# Reshaping a minibinder against DNA polymerase III subunit beta

Our starting design was a helical minibinder of 64 residues, set against a largely helical surface of its target, DNA polymerase III subunit beta.

The target sequence: MNKNILSITGLNPNGLKETVVGLETLLASYQVYYNNLRGYHWHVRGPLFYELHAQFEKWYDATAEKIDEIAERLLQLEVTPENRMSILIGQSKIKETSKMTDPAQILPEILDNYKLLMALERETLRAAAEAGDEVTVALMGDFLAEQEKEIWMLTAYLN

The starting binder: DDNATDPEMRVIRKELYKKWRKYLDKHGVVATWAWFVANRGKYTKNEKILFFLFLIDYFDEAAQ

Modelled complex:
Amino acid sequence: MNKNILSITGLNPNGLKETVVGLETLLASYQVYYNNLRGYHWHVRGPLFYELHAQFEKWYDATAEKIDEIAERLLQLEVTPENRMSILIGQSKIKETSKMTDPAQILPEILDNYKLLMALERETLRAAAEAGDEVTVALMGDFLAEQEKEIWMLTAYLN
Amino acid sequence: DDNATDPEMRVIRKELYKKWRKYLDKHGVVATWAWFVANRGKYTKNEKILFFLFLIDYFDEAAQ
């Protein structure tokens, strides 16, 4: 890892510890979420198969982009992102799901995952703001804005 | 009807998307969402999922 980045960008490494833990937990959680979405893409059944099959693919593609953004932010903060799946599963706040076929079970599970992800994003944002890490604040803000819109759309489904 | 076959669901989807798009074009997406939520008891589980997918499609089109 290049240890010269923070001296140039002007961030204090000692103030970034909570920010880094937040990003690492998000990275791990998004990796598990990504794989869960792949499972939904494969396993969904019912009269809306084609629509949901396509939508879950759009979601896991967007999740892959978020994973890359988090990993690259960690590198910019002089931290090597974790790639070993066994370690990521242990760090994740999101749990693996298995062979879920019913959209009426899948969509509430996704909402529960958004609850966990948004809480992590808000805490990471708070820590980044305290450290003067405005780039991480902006990244978390972008994730939150997108996900709040998705949650708003999904609440039309909720009973 | 949650028990609708796939061909029947395609007809239902087409009719619902047409209705929702007409309302959205006239009143805007926030009003359409509020109108749907106020009337969601009239819809089956699959039709509620269709509304969610309809909104996703709208925002995907708007982003282009």
């Amino acid at each position: 890892m290049n240890k010269n980045i923070l001296s140039i960008t002007g961030l204090n490494p000692n103030g970034l510890k909570e920010t880094v833990v937040g990003l690492e937990t998000l990275l791990a959680s998004y990796q598990v979420y990504y794989n869960n979405l792949r499972g939904y893409h494969w396993h969904v059944r019912g009269p809306l198969f084609y629509e949901l099959h396509a939508q879950f693919e759009k979601w896991y593609d967007a999740t892959a982009e978020k994973i890359d953004e988090i990993a690259e932010r960690l590198l910019q903060l002089e931290v090597t992102p974790e790639n070993r799946m066994s370690i990521l599963i242990g760090q994740s706040k999101i749990k693996e799901t298995s062979k879920m076929t019913d959209p009426a079970q899948i969509l509430p599970e996704i909402l529960d995952n958004y609850k966990l992800l948004m809480a992590l994003e808000r805490e990471t944002l708070r820590a980044a703001a305290e450290a003067g890490d405005e780039v991480t604040v902006a990244l978390m803000g972008d994730f939150l804005a997108e996900q709040e819109k998705e949650i708003w759309m999904l609440t039309a489904y909720l009973n | 009807d949650d028990n609708a076959t796939d061909p029947e669901m395609r007809v239902i989807r087409k009719e619902l998307y047409k209705k929702w798009r007409k309302y959205l074009d006239k009143h805007g997406v926030v009003a359409t969402w509020a109108w749907f939520v106020a009337n969601r008891g009239k819809y089956t589980k699959n039709e509620k999922i269709l509304f969610f997918l309809f909104l996703i499609d709208y925002f995907d089109e708007a982003a282009q």

Every structure here was computed, and every verdict on binding came from scoring a predicted interface, with nothing measured.

The binder's third helix made most of the contact. Its I49, F52 and L53 lay across a patch that included target L48, L52, W59 and M153, while its D60 paired with target K58. Helix 1 reached target P47, L48 and E51, and helix 2 leaned on target W152 and A156. Each step made substitutions in the running best binder and was judged against it.

## Step 1: R40->F and K48->M

With R40->F and K48->M, predicted affinity was lower. R40, in helix 2, had grazed the target's C-terminal end, and K48, in helix 3, had rested on target Y157. Both positive charges gave way to hydrophobic groups, but the variant could not be placed reliably, so its contacts were unknown.

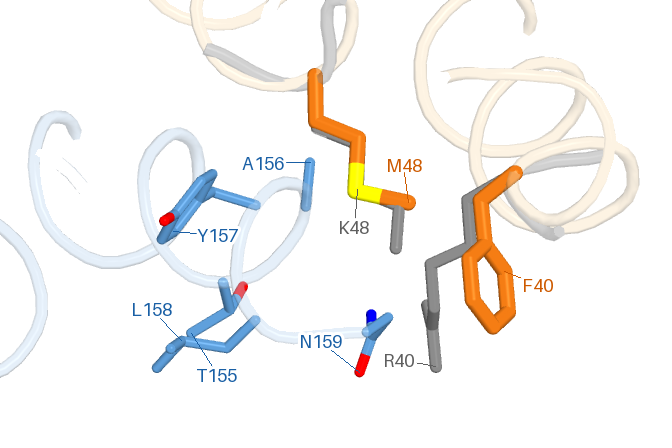
R40->F and K48->M near target T155 to N159, with old side chains gray, new ones orange and target residues blue. Only one of the repeated predictions is pictured each time, with dashes for its possible hydrogen bonds; the text counts only contacts that most of the models share.

## Step 2: I49->V and F52->N

I49->V and F52->N gave a far poorer predicted binder. In helix 3, I49 had touched target L48, L52, L107 and Y157, and F52 had met target W59, M153 and L154. No trustworthy complex emerged. Shrinking one side chain and making the other polar probably left this oily patch poorly covered.

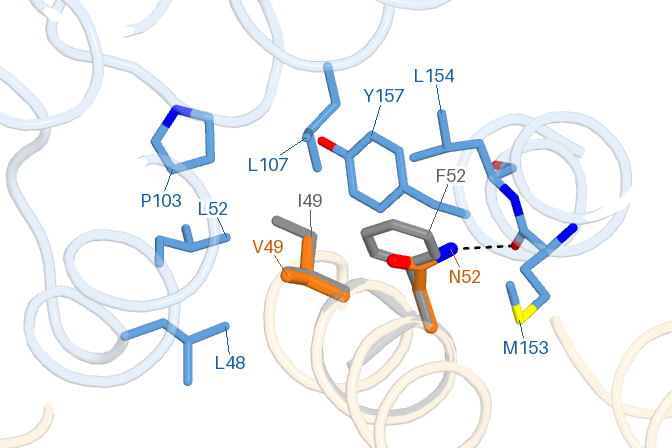
I49->V and F52->N among target L48, L52, L107, M153, L154 and Y157.

## Step 3: M9->L and R40->M

The pair M9->L and R40->M was predicted to weaken binding. M9, in helix 1, had lain against the target loop at P47 and L48. Branched leucine may have fitted there less well, or the charge of R40 may have been missed; the modelled arrangement was too uncertain to say.

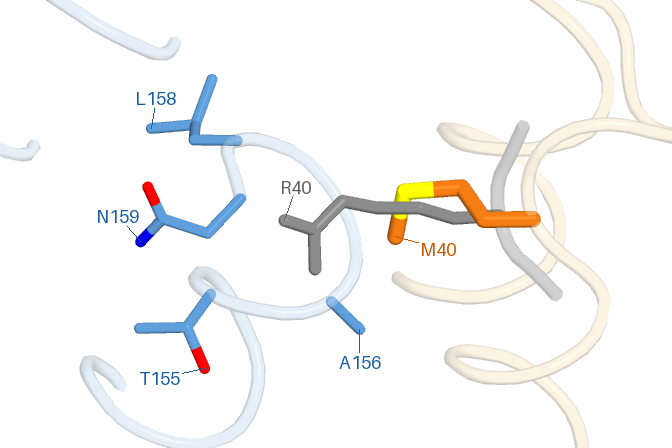
R40->M beside target T155, A156, L158 and N159.

## Step 4: V29->L and R40->F

Next came V29->L with R40->F, inferior by the score. V29, in helix 2, had only brushed target W152, and the variant found no dependable placement. Replacing R40 had now fared badly with different partners, which suggested that arginine mattered despite its light contact.

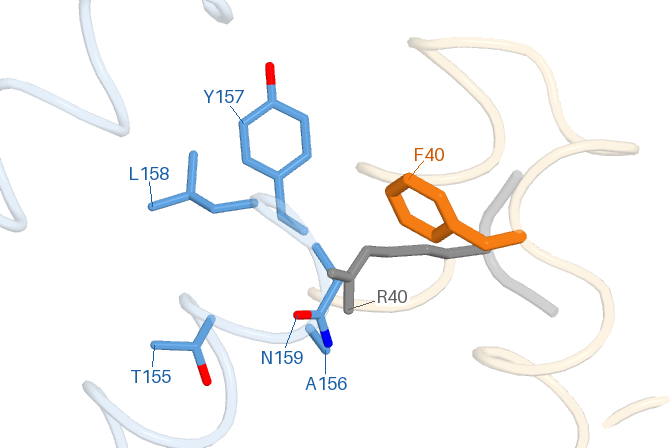
R40->F against the target stretch from T155 to N159.

## Step 5: K45->V and D60->E

K45->V and D60->E were predicted to be tolerated, with essentially no change. In helix 3, valine skimmed target Y157 as lysine had, along with target A104. The longer glutamate preserved the salt bridge to target K58. With no gain, the starting design remained the running best.

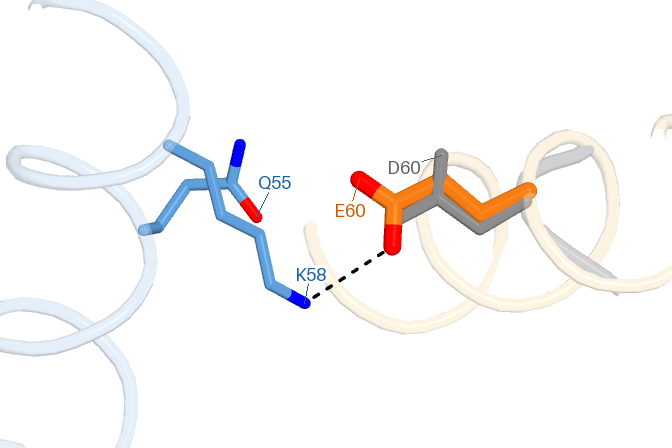
D60->E near target Q55 and K58.

## Step 6: N46->I and K48->F

Predicted affinity fell with N46->I and K48->F. These helix 3 residues had contacted target L48 and Y157, respectively. Hydrophobic replacements might seem suited to such neighbours, but the prediction offered no convincing complex from which to explain the loss.

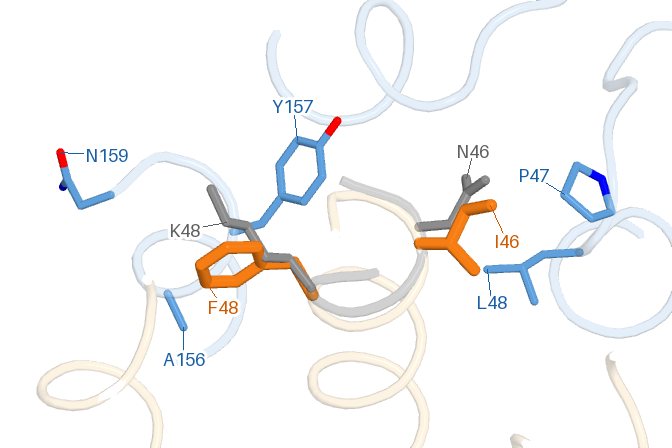
N46->I and K48->F with target P47, L48 and Y157.

## Step 7: W33->R and K45->E

Together, W33->R and K45->E were predicted to strengthen binding greatly, and both entered the running best. In helix 2, R33 kept tryptophan's packing and backbone hydrogen bond with target W152, adding contact with target A156 and a hydrogen bond to target T155. Where K45 had hardly reached target Y157, E45 lay against it and formed a hydrogen bond. Binder F36 eased off target A156. The new polar bonds plausibly explained the gain, though neither substitution was tested alone.

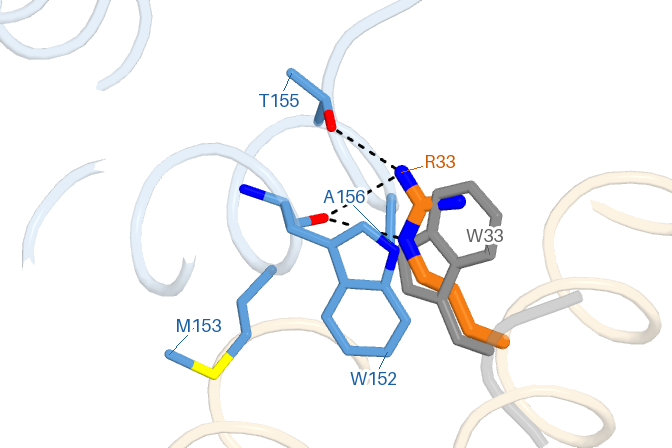
W33->R beside target W152, M153, T155 and A156.

## Step 8: A4->P and K48->R

A4->P and K48->R were predicted to be damaging. A4, in a loop, had faintly touched target Y50, whereas proline held no lasting contact. Arginine sat on target Y157 just as lysine had. Such small differences did little to explain the result.

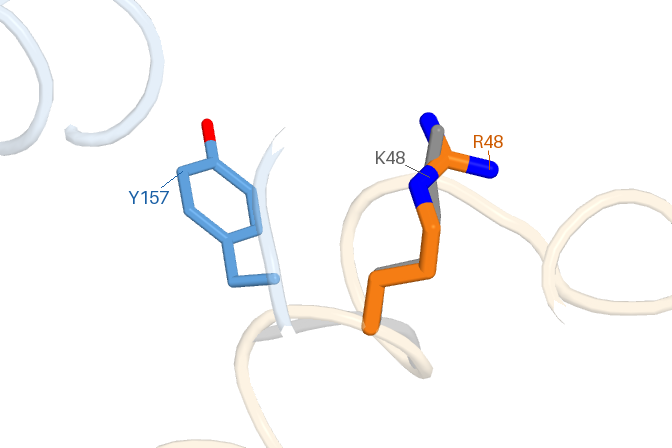
K48->R next to target Y157.

## Step 9: N46->H and K48->R

Combining N46->H with K48->R produced a poorer predicted binder. Histidine kept asparagine's contact with target L48 and added target P47, while position 48 stayed on target Y157. The contacts showed no obvious cost. K48->R, shared with the previous step, was a suspect but was never isolated.

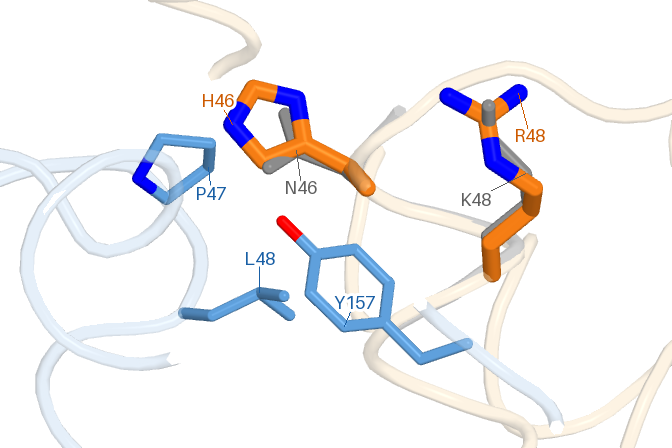
N46->H and K48->R near target P47, L48 and Y157.

## Step 10: N3->R and K48->E

After N3->R and K48->E, predicted affinity was far lower. The loop residue N3 had grazed target F49 and Y50, and K48 had leaned on target Y157. The variant had no reliable binding position. Putting a negative charge a helical turn from binder E45 may have hurt, as may the bulkier arginine.

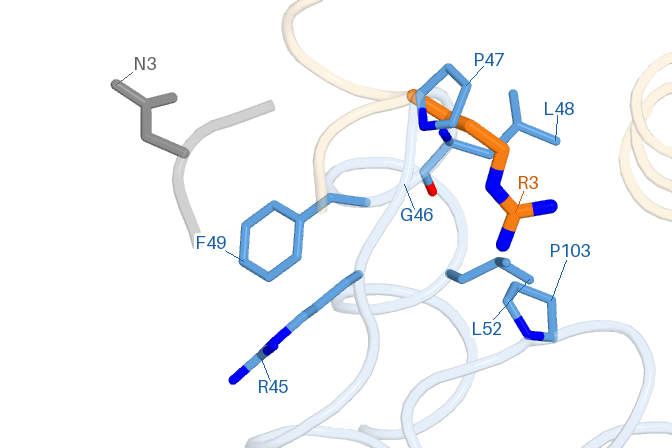
N3->R, laid onto the earlier design's pose, near target R45 to F49.

## Step 11: I49->L and F59->Y

The variant carrying I49->L and F59->Y was inferior by the score. Tyrosine retained phenylalanine's contacts with target K149, W152 and M153, but leucine traded target L107 for P103. Binder L53 lost target L52 and Q55, and binder N46 lost target L48. Despite some new contacts nearby, helix 3 seemed to sit less well.

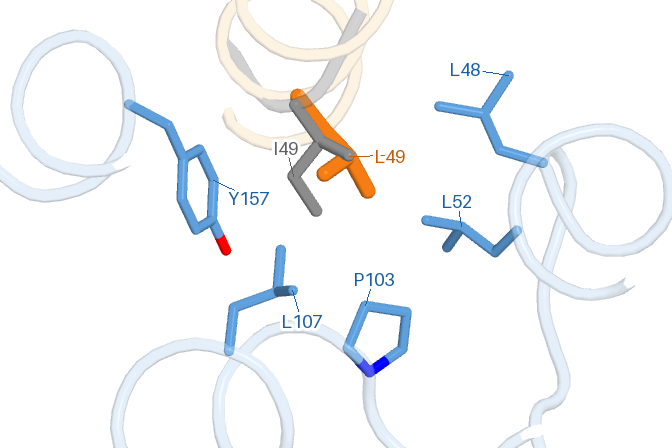
I49->L among target L48, L52, P103, L107 and Y157.

## Step 12: K48->E and L53->K

K48->E with L53->K was predicted to be severely damaging. L53, in helix 3, had nestled against target E51, L52 and Q55, and K48 against target Y157. No credible complex replaced that arrangement. Burying a lysine is usually costly, but K48->E had already accompanied a large drop, so either could have been responsible.

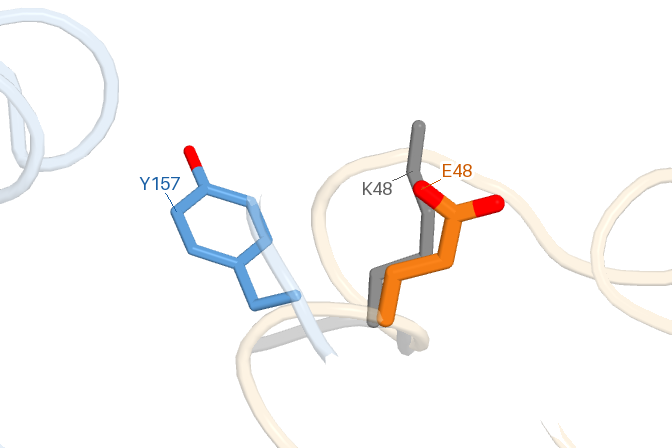
K48->E, laid onto the earlier design's pose, beside target Y157.

## Step 13: F51->Q and F52->I

Binding was predicted to weaken with F51->Q and F52->I. Glutamine gave up the contact F51 had made with target A156. Isoleucine kept target L154 and reached Y157, but lost W59 and M153. The two aromatic rings had probably covered this surface more fully.

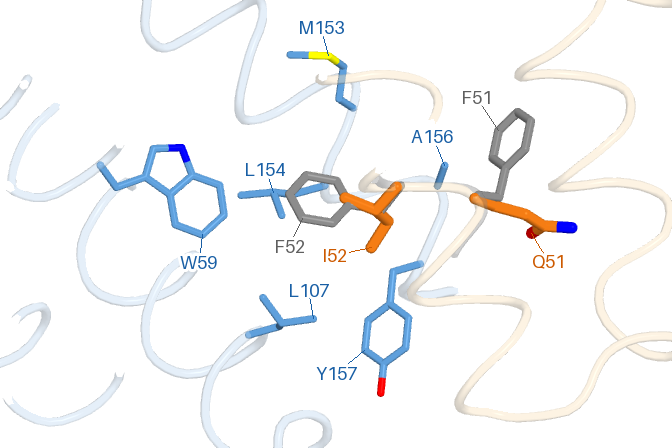
F51->Q and F52->I with target W59, M153, L154, A156 and Y157.

## Step 14: F36->M and I49->M

F36->M and I49->M lowered predicted affinity. Position 36, in helix 2, lost its faint touch on target A156. Methionine at 49 reached target P103 and A104 but left L52, and binder R40 lost a hydrogen bond to the backbone of target A156. A flexible chain may have been a poor stand-in for compact isoleucine.

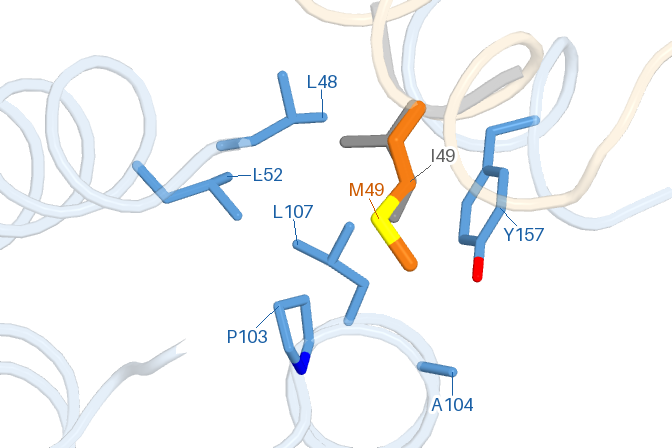
I49->M among target L52, P103, A104, L107 and Y157.

## Step 15: N3->M and R40->I

With N3->M and R40->I, the design was far inferior by the score. Methionine made firmer contact with target F49 than asparagine had. In the running best, however, R40 hydrogen-bonded to the backbone of target T155 and A156. Isoleucine, whose side chain cannot do that, kept only the packing against target N159. Those missing bonds were the likelier cause.

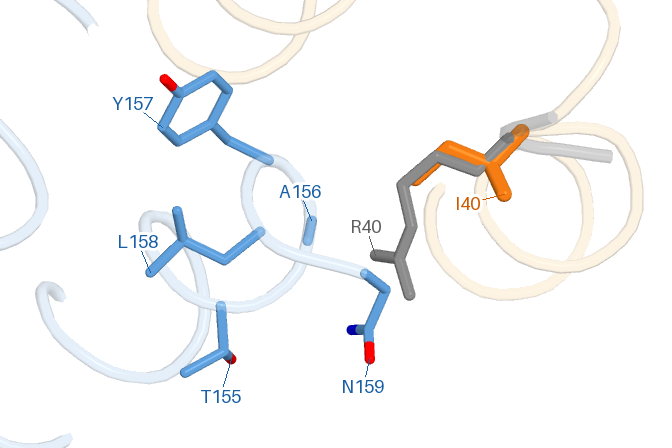
R40->I beside target T155, A156 and N159.

## Step 16: N46->Q and L55->F

N46->Q and L55->F made a poorer predicted binder. Position 46 shifted from target L48 to P47, and phenylalanine added target W152 to leucine's contact with M153. Helix 2 also gained contacts, but binder L53 lost target E51. Perhaps the larger ring nudged helix 3; extra contact alone was no guarantee.

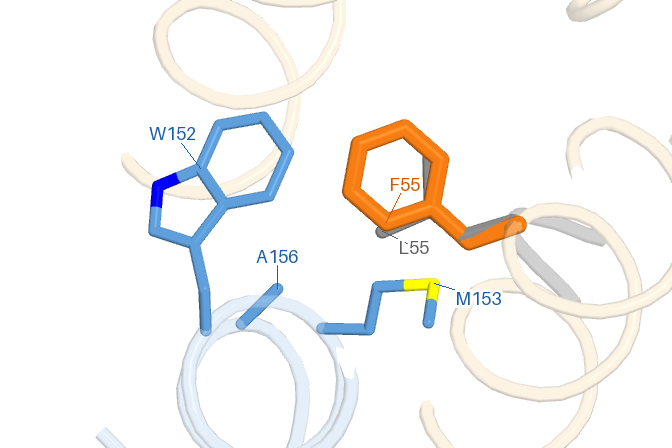
L55->F near target W152, M153 and A156.

## Step 17: R13->K and D60->E

For R13->K and D60->E, predicted affinity was higher, and the pair joined the running best. In helix 1, lysine kept arginine's salt bridge to target E51. Glutamate kept the bridge to target K58 and now packed against it too. Binder T5 gained a hydrogen bond to target E51, and the backbones of binder D6 and target P47 formed another. Since D60->E had been part of a neutral pair earlier, lysine may have helped helix 1 settle, though the backgrounds differed.

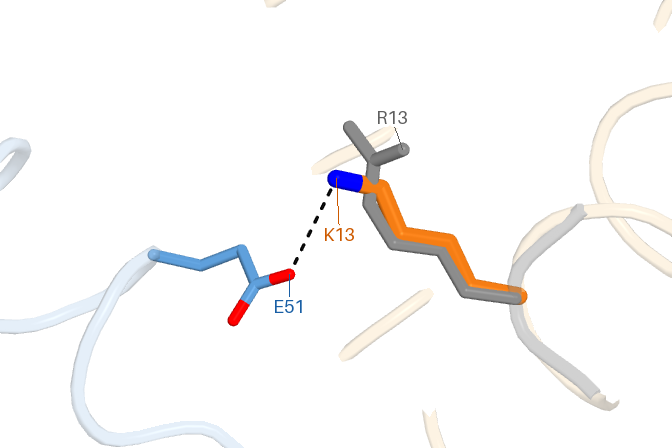
R13->K next to target E51.

## Step 18: W20->L and R33->Y

W20->L and R33->Y were predicted to weaken binding. Position 20, in helix 1, had no persistent target contact before or after. Tyrosine kept arginine's contacts and added a hydrogen bond to the backbone of target A156, yet binder T5, D6 and R40 lost hydrogen bonds to the target. Removing the large tryptophan might also have disturbed the binder's own packing.

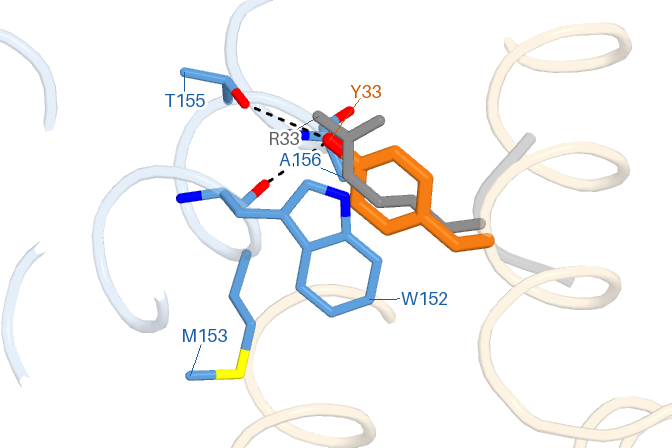
R33->Y beside target W152, M153, T155 and A156.

## Step 19: D6->I and F52->W

D6->I and F52->W yielded a better predicted binder, which became the running best. In helix 1, isoleucine lay against target P47 and Y50, although the backbone bond to P47 disappeared. Tryptophan kept phenylalanine's contacts with target W59, M153 and L154 and extended to L52, Q55 and L107. Broader hydrophobic coverage at one or both sites probably outweighed the lost hydrogen bonding.

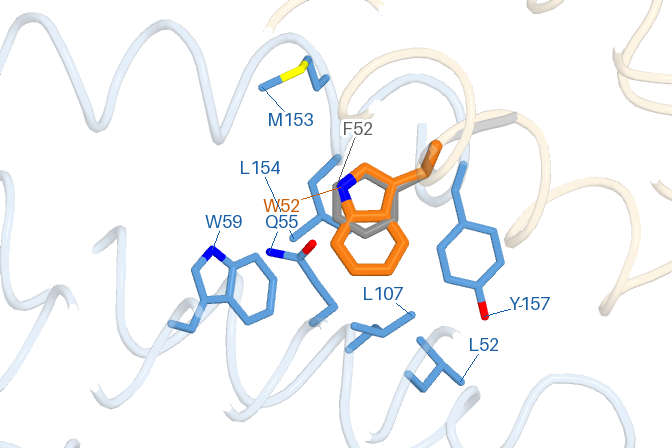
F52->W among target L52, Q55, W59, L107, M153 and L154.

## The best design and what this target wants

The design from step 19 was the best overall, far superior to the start by the score. It carried D6->I, R13->K, W33->R, K45->E, F52->W and D60->E.

Its sequence: DDNATIPEMRVIKKELYKKWRKYLDKHGVVATRAWFVANRGKYTENEKILFWLFLIDYFEEAAQ

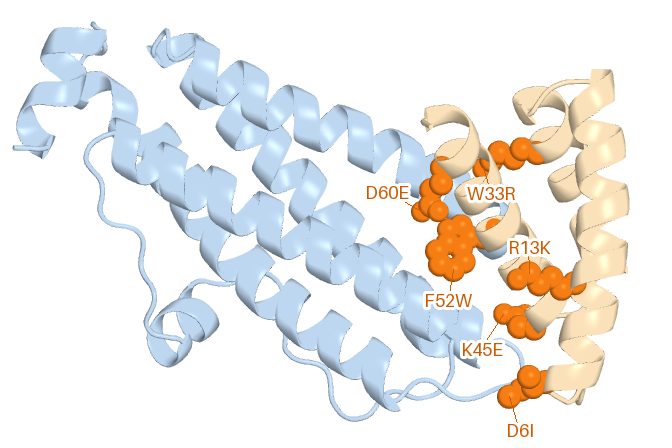
The whole final complex, with the target pale blue, the binder pale orange and side chains that differ from the start as orange spheres.

So what should we take away? Substitutions came in pairs, so preferences at single positions remain inferences. The predictions favored a hydrophobic centre on binder helix 3: a large aromatic at 52 reaching target W59, L107 and M153, isoleucine at 49, and leucine at 53, supported by F51, L55 and F59. On helix 1, they favored nonpolar side chains at 6 and 9 against the target's P47 loop.

Around that centre, they favored long polar side chains: arginines at binder 33 and 40 to hydrogen-bond with the target's C-terminal backbone, glutamate at 45 for target Y157, and lysine at 13 and glutamate at 60 opposite target E51 and K58. They argued against making binder position 40 hydrophobic, shrinking 52, putting lysine at 53, or replacing K48, especially with glutamate.